# Interface mutations in a nanobody against an HTH cro/C1-type protein

Target, a Rhodobacterales HTH cro/C1-type domain-containing protein: MKNAETSTNDKYPYAEIGRRLRVLRETTGMNKADYAAICGYNYTRYINWESGHRRMMPDDAIILCEKFGVTLDFIYRGIEAQLPHSLLIAMSSKPRDKATKMSNETPE

Starting nanobody (VHH): QVQLVESGGGLVQAGGSLRLSCAASGFTVSSYNMYWYRQAPGKEREWVAAILVASGSLEYADSVKGRFTISRDNAKNTVYLQMNSLKPEDTAVYYCYVHISSGYWGQGTQVTVSA

Structure prediction before any mutation:
Amino acid sequence: MKNAETSTNDKYPYAEIGRRLRVLRETTGMNKADYAAICGYNYTRYINWESGHRRMMPDDAIILCEKFGVTLDFIYRGIEAQLPHSLLIAMSSKPRDKATKMSNETPE
Amino acid sequence: QVQLVESGGGLVQAGGSLRLSCAASGFTVSSYNMYWYRQAPGKEREWVAAILVASGSLEYADSVKGRFTISRDNAKNTVYLQMNSLKPEDTAVYYCYVHISSGYWGQGTQVTVSA
């Protein structure tokens, strides 16, 4: 009935949401504690969302939408179609997966 | 080429003021979130202030709220940090930071606040 039970493991069922949260945070350069503070989040709740152990609730996700211009569709579903171009570029991590990226420019 | 060049640091007595500048090239400061960080000797780098494009909000670490102000001048492609009521604890190298496709740091400017 519900899609909450994906193919994720039972410890990190929301890993894809958590990954997108982490990528967003990494664009700030902040550690988790500073980032949680700027967003008004309890630290322990935030680390559980970013790890994928727990799912971020919509009221908390809306804070990120307001501060950073992400969308709920991005956070929950990974849909990038409505992200501002600068934010899309900022979240395109070049060293995230190195399996076959050798066609790209080396880091400076 | 993305570059960030900080300036305006110096020696100042406690209670004084300084304005730091971060001159940017290779991108438009109004299009990206911009951040100030600092690093005191023997300590980890810590976040100080941010200007967020989407919300237009200005954000500050608790230790500097009410004393520091981040701003930008789009015509000069420059971000500023106005630092008032300086304390010896504010002594650090100050860096500006932007994330485009990767993170870029300036080389930093030293701020020293004497008692």
């Amino acid at each position: 009935m519900k899609n909450a039970e994906t193919s994720t493991n039972d410890k990190y069922p929301y890993a894809e949401i958590g990954r997108r949260l982490r990528v967003l945070r990494e664009t700030t350069g902040m550690n988790k504690a500073d980032y949680a503070a700027i967003c008004g989040y309890n630290y322990t709740r935030y680390i559980n969302w970013e790890s994928g152990h727990r799912r971020m609730m919509p009221d908390d996700a809306i804070i990120l939408c307001e501060k950073f211009g992400v969308t709920l569709d991005f956070i929950y579903r990974g849909i990038e179609a409505q992200l501002p171009h600068s934010l899309l570029i900022a979240m395109s991590s070049k060293p995230r997966d190195k399996a076959t990226k050798m066609s790209n420019e080396t880091p400076e | 080429q993305v570059q960030l060049v900080e300036s305006g640091g110096g020696l100042v007595q406690a209670g004084g003021s300084l304005r730091l500048s971060c001159a940017a090239s290779g991108f438009t400061v109004s299009s990206y979130n911009m951040y100030w960080y600092r690093q005191a000797p023997g300590k980890e780098r810590e976040w100080v202030a941010a200007i967020l494009v989407a919300s237009g909000s200005l954000e500050y670490a608790d230790s500097v709220k009410g004393r520091f102000t981040i701003s930008r001048d789009n015509a000069k492609n420059t971000v500023y940090l106005q630092m008032n009521s300086l304390k010896p604890e504010d002594t650090a190298v100050y860096y500006c930071y932007v994330h485009i496709s990767s993170g870029y740091w300036g080389q930093g400017t030293q701020v020293t606040v004497s008692a």

The site comprised target residues 26–38, 65–69 and 86–90, mostly helical, along with K101 and N104. The nanobody's framework met target T28–I38, CDR2 lay against I38, K67 and F68, and CDR1 and CDR3 reached T27–M30, S86 and A90. Numbering is sequential along each chain and follows no antibody scheme.

All structures and outcomes were computed from models of the interface, not measured. Each mutant was compared with the working design, the best up to that point.

## 1. N33→A + I100→R

With N33→A + I100→R, predicted binding suffered badly. Binder N33 had grazed target F68, and I100 had formed a backbone hydrogen bond with target A90. The mutant could not be placed reliably, leaving the cause unresolved.

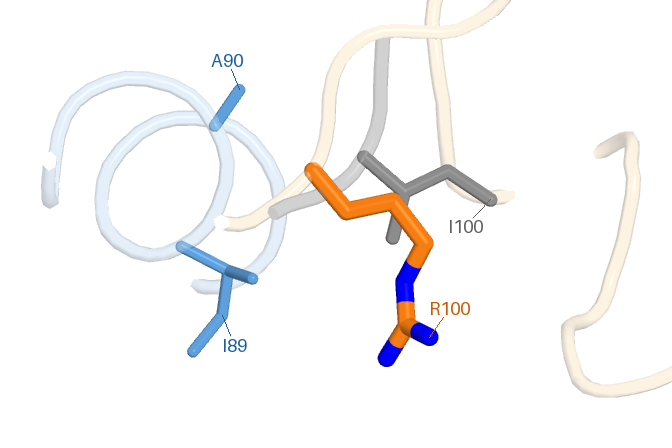
I100→R near target I89 and A90, with the old side chain gray, the new one orange and target residues blue. In every panel, a dashed line is a polar contact in that particular model; only those that persist from model to model count as bonds in the text.

## 2. S31→R + S102→G

For the S31→R + S102→G mutant, predicted binding persisted about unchanged, and neither mutation was kept. The pose shifted, but binder R31 retained serine's hydrogen bond to target S86, a backbone interaction needing no particular side chain. G102 only brushed target R96.

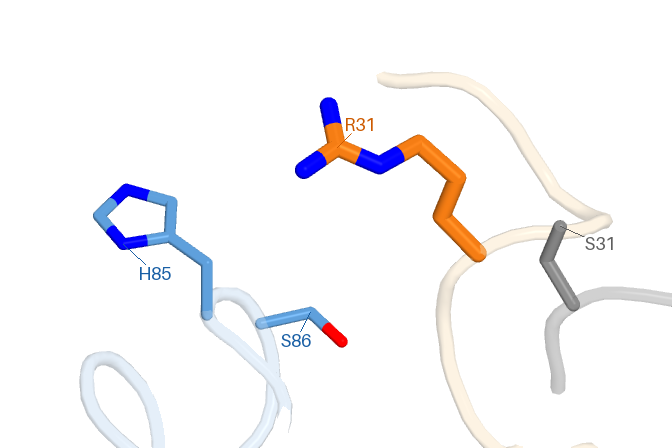
S31→R near target H85 and S86.

## 3. L52→I + Y97→F

L52→I + Y97→F merited a look because it severely impaired modelled binding. Binder L52 had rested against target K67 and F68, and Y97 against T28 and G29. Both mutations were conservative, yet no dependable pose emerged to distinguish their effects.

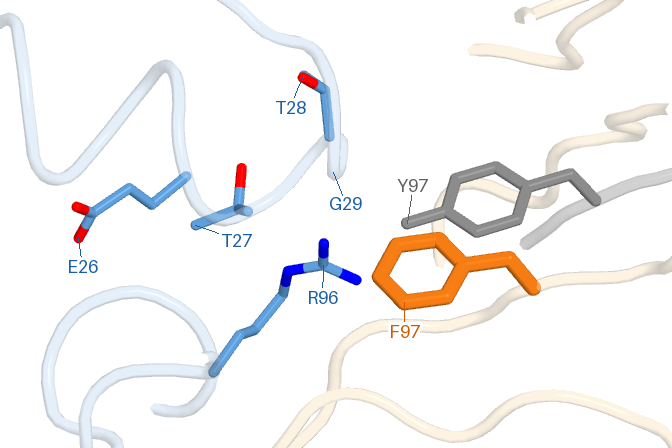
Y97→F near target E26–G29 and R96.

## 4. S57→D + S102→E

The S57→D + S102→E mutant was predicted to bind more tightly and became the working design. Neither serine had made steady contact. Binder D57 formed a salt bridge with target K67, already paired with binder E59, while L52 lost its contact with that lysine. E102 found no stable partner, so the bridge was the likelier contributor, although it was not isolated.

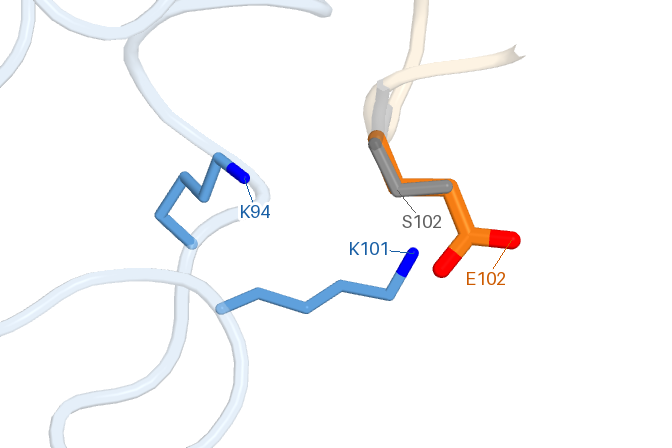
S102→E near target K94 and K101.

## 5. H99→Q

H99→Q raised predicted affinity and was carried forward. Like histidine, the glutamine lay against target T27 and A90, but in this comparison it also hydrogen-bonded to S93 and the A90 backbone. Its flexible amide may have suited these partners better, outweighing looser packing by binder Y97 and the loss of I100's backbone bond.

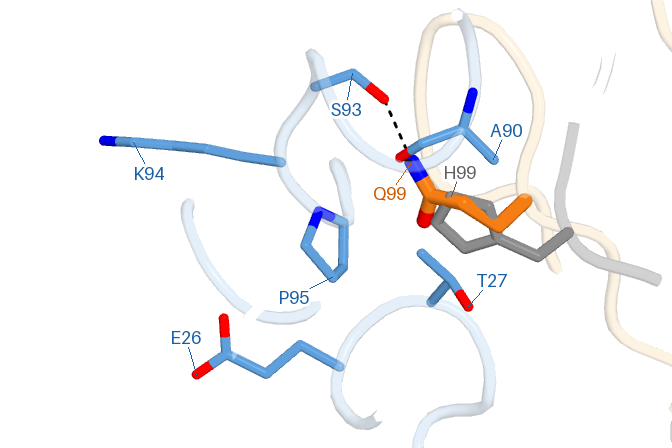
H99→Q near target T27, A90 and S93.

## 6. Y32→F + S55→Q

The main point about Y32→F + S55→Q was that it greatly weakened the predicted interaction. Binder F32 still met target S86. Q55, however, gave up serine's packing and backbone hydrogen bond with target K67 and merely grazed E66, suggesting that it was too long. Binder W47 also left target D34, while L52 and Y97 regained some packing.

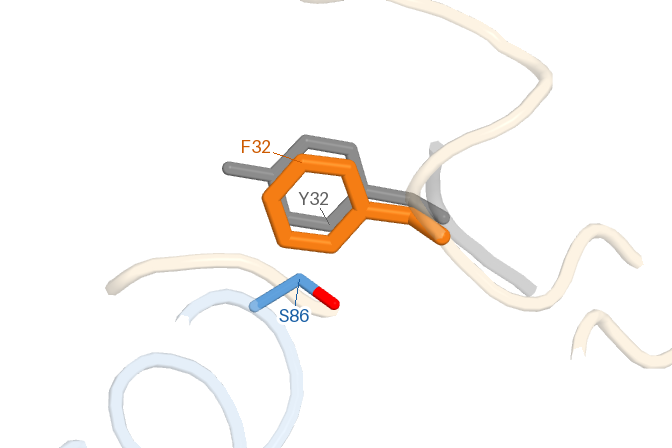
Y32→F near target S86.

## 7. L52→F + Y97→L

As for L52→F + Y97→L, computed binding suffered heavily. Binder F52 extended leucine's contact with target F68 to I38 and K67, whereas L97 kept only a trace of tyrosine's light contact with E26–G29. The contacts did not explain so large a loss.

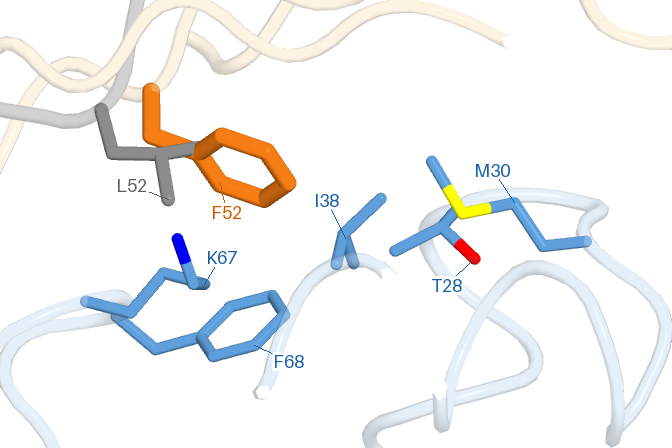
L52→F near target I38, K67 and F68.

## 8. D57→W

For the D57→W mutant, predicted binding deteriorated. Tryptophan lay against target K67 but could not replace the salt bridge. This single mutation suggested that complementary charge mattered more here than a large contact surface.

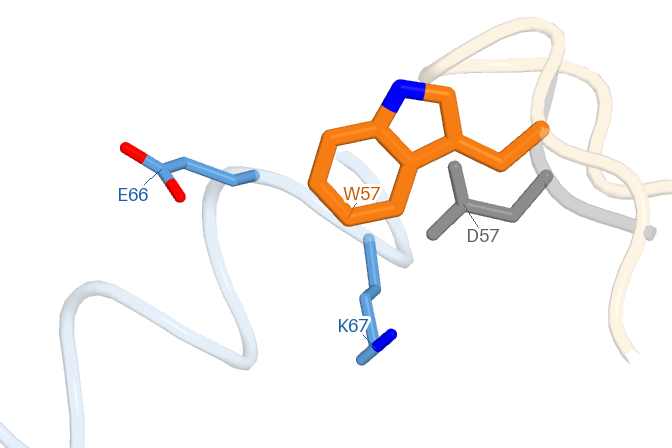
D57→W near target E66 and K67.

## 9. A50→S + S55→N

A50→S + S55→N was of interest because it sharply impaired predicted binding. Binder A50 had sat lightly against target M30, and S55 had bonded to the K67 backbone. Added polarity beside methionine or added bulk at 55 could have been responsible, but the pose was too uncertain to tell.

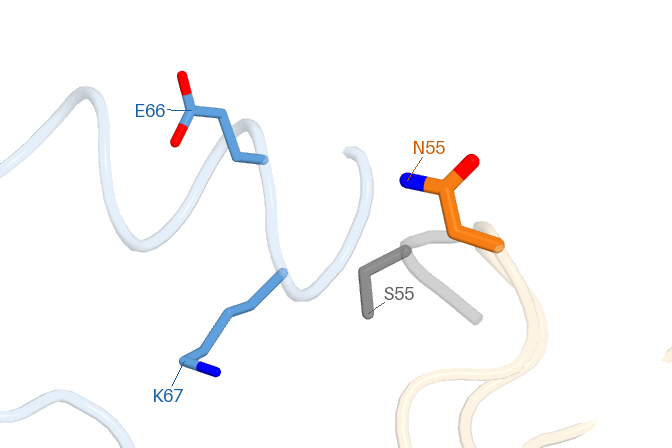
S55→N, laid onto the earlier design's pose, near target E66 and K67.

## 10. N33→D + S55→K

The N33→D + S55→K mutant was predicted to bind far less tightly. Binder D33 still grazed target F68, but K55 exchanged serine's hold on K67 for packing against E66. The pose shifted and the D57 salt bridge broke, despite renewed packing by binder L52 and Y97. A lysine so near target K67 may have been disruptive.

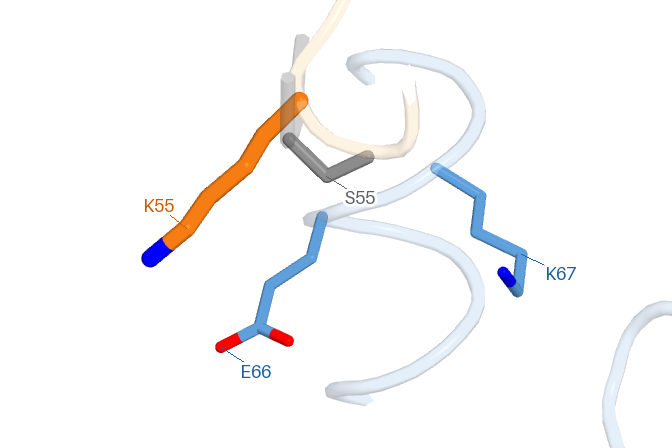
S55→K near target E66 and K67.

## 11. Y97→F

On its own, Y97→F left predicted affinity about the same and was not adopted. Phenylalanine settled against target T28 and G29, which tyrosine had only skimmed. The hydroxyl thus seemed dispensable, casting suspicion on L52→I in mutant 3, although the background differed.

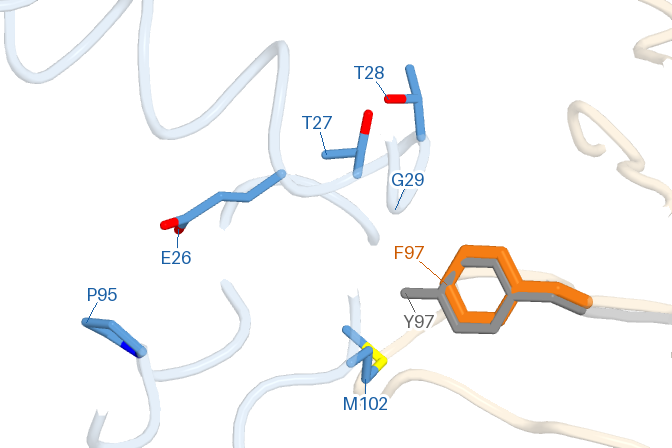
Y97→F near target E26–G29.

## 12. A54→H + G103→K

Notably, A54→H + G103→K strengthened the modelled interaction, and both mutations joined the working design. Binder A54 had reached only target F68, whereas the larger histidine ring covered E66–G69. K103 hydrogen-bonded to the target E26 backbone, where glycine had made no steady contact. Binder Y97 also gained packing on T28 and a bond to the T27 backbone. Either mutation, or both, could have supplied the gain.

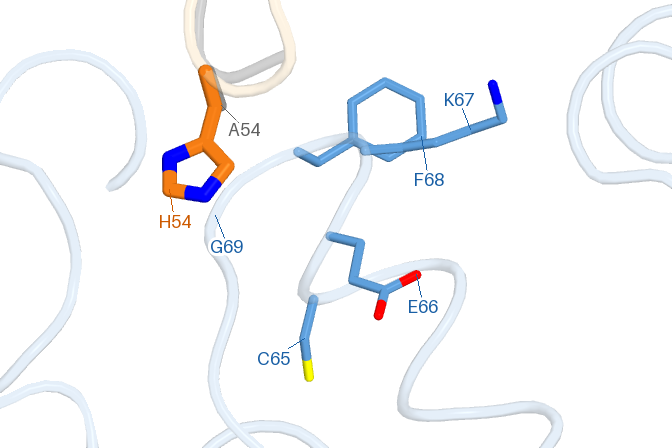
A54→H near target C65–G69.

## 13. Y35→M + S101→L

In the case of Y35→M + S101→L, predicted binding suffered. Binder M35 preserved tyrosine's contacts with target T28 and M30, and L101 pressed against I89, which serine had only grazed. Binder H54 lost contact with E66. Flexible methionine may have fitted less well than a rigid ring, but the contacts did not settle this.

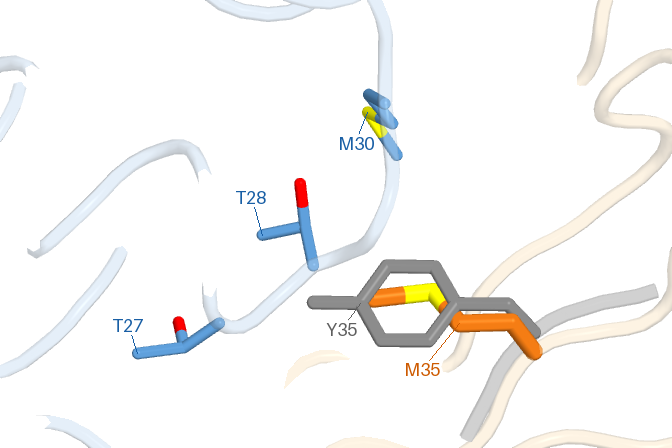
Y35→M near target T27, T28 and M30.

## 14. Y32→T + Y97→F

For the Y32→T + Y97→F mutant, computed binding remained about level, and the working design stood. Binder T32 lost tyrosine's contact with target S86. F97 stayed on T28 and G29 but released T27, hydrogen bond included, and binder H54 left E66. These contacts appeared to contribute little.

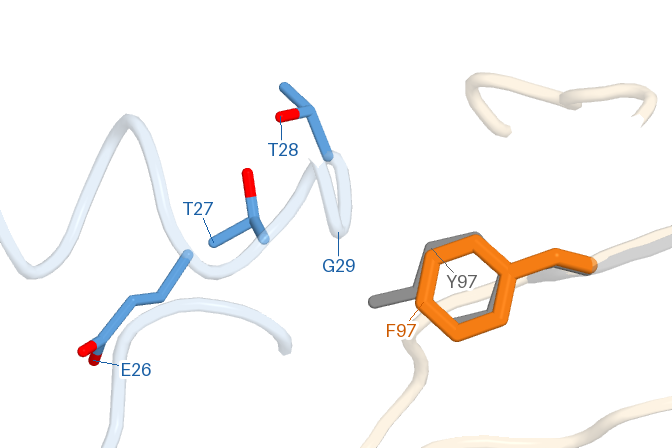
Y97→F near target E26–G29.

## 15. S55→D

S55→D deserved attention because it impaired predicted binding. Aspartate only brushed target E66 and K67, losing serine's packing and backbone hydrogen bond. Together with the glutamine, asparagine and lysine mutants, this suggested that the position needed a small hydroxyl-bearing side chain close to the target backbone.

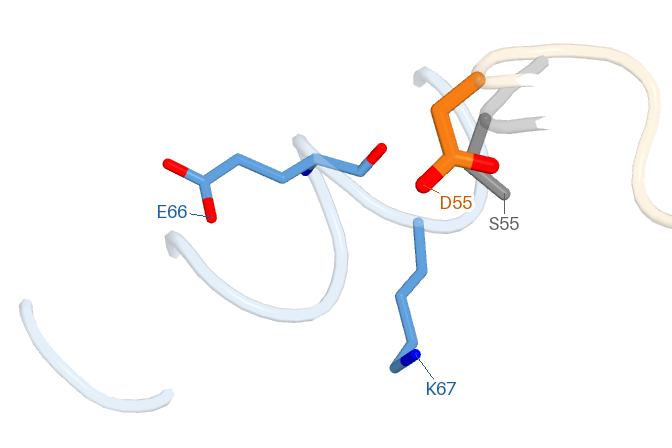
S55→D near target E66 and K67.

## 16. S31→R + Y35→R

The S31→R + Y35→R mutant was expected to bind much less tightly. No trustworthy pose was obtained. Since binder R31 had been tolerated in mutant 2, the likelier cause was replacing the Y35 ring with a charge against uncharged target T28 and M30.

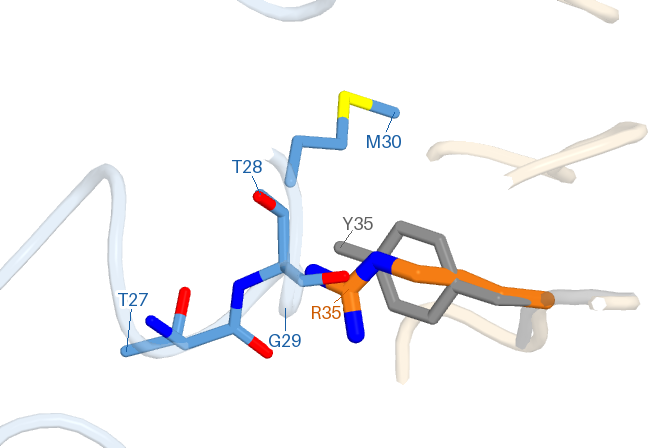
Y35→R, laid onto the earlier design's pose, near target T27–M30.

## 17. S101→N

S101→N kept predicted affinity essentially unchanged and was not retained. Asparagine extended serine's glancing contact with target I89 to S93 and K94, and binder W105 gained contact with target N104. These additions were apparently too peripheral to matter.

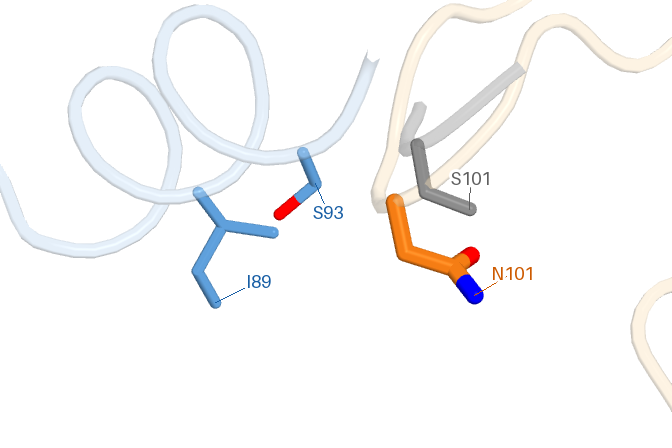
S101→N near target I89 and S93.

## Final design

The best design was mutant 12: QVQLVESGGGLVQAGGSLRLSCAASGFTVSSYNMYWYRQAPGKEREWVAAILVHSGDLEYADSVKGRFTISRDNAKNTVYLQMNSLKPEDTAVYYCYVQISEKYWGQGTQVTVSA

It carried A54→H + S57→D + H99→Q + S102→E + G103→K and was predicted to bind far better than the starting nanobody, with a confidently modelled interface.

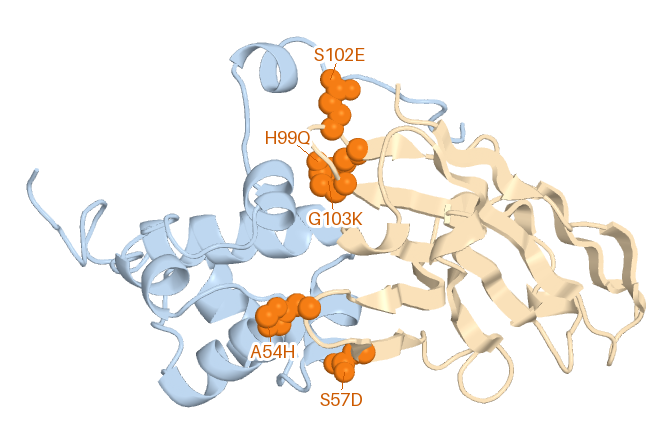
The final complex, with the target pale blue, the binder pale orange and side chains that differ from the start as orange spheres.

## What the predictions favored

The clearest preferences centred on target K67: a small serine at binder position 55 to bond with its backbone, and aspartate at 57 to pair with its charge alongside E59. Beside these, binder L52 met target F68, and H54 spanned E66–G69.

Around target T28–M30, the predictions favored tyrosine at binder position 35 and either tyrosine or phenylalanine at 97. Framework Y37 bonded to this stretch of backbone, and W47 covered target M30, D34 and I38, but neither was varied. Glutamine was favored at 99, against target T27 and A90, although its hydrogen bonds were not evident in the final model. K103, introduced together with H54, reached the target E26 backbone.

The predictions argued against larger or charged residues at binder position 55 and against losing the acid at 57. Replacing L52 or Y35 also appeared risky, though only in paired mutations. Positions 31, 32, 101 and 102 seemed more tolerant, and extra contacts alone did not reliably improve predicted binding.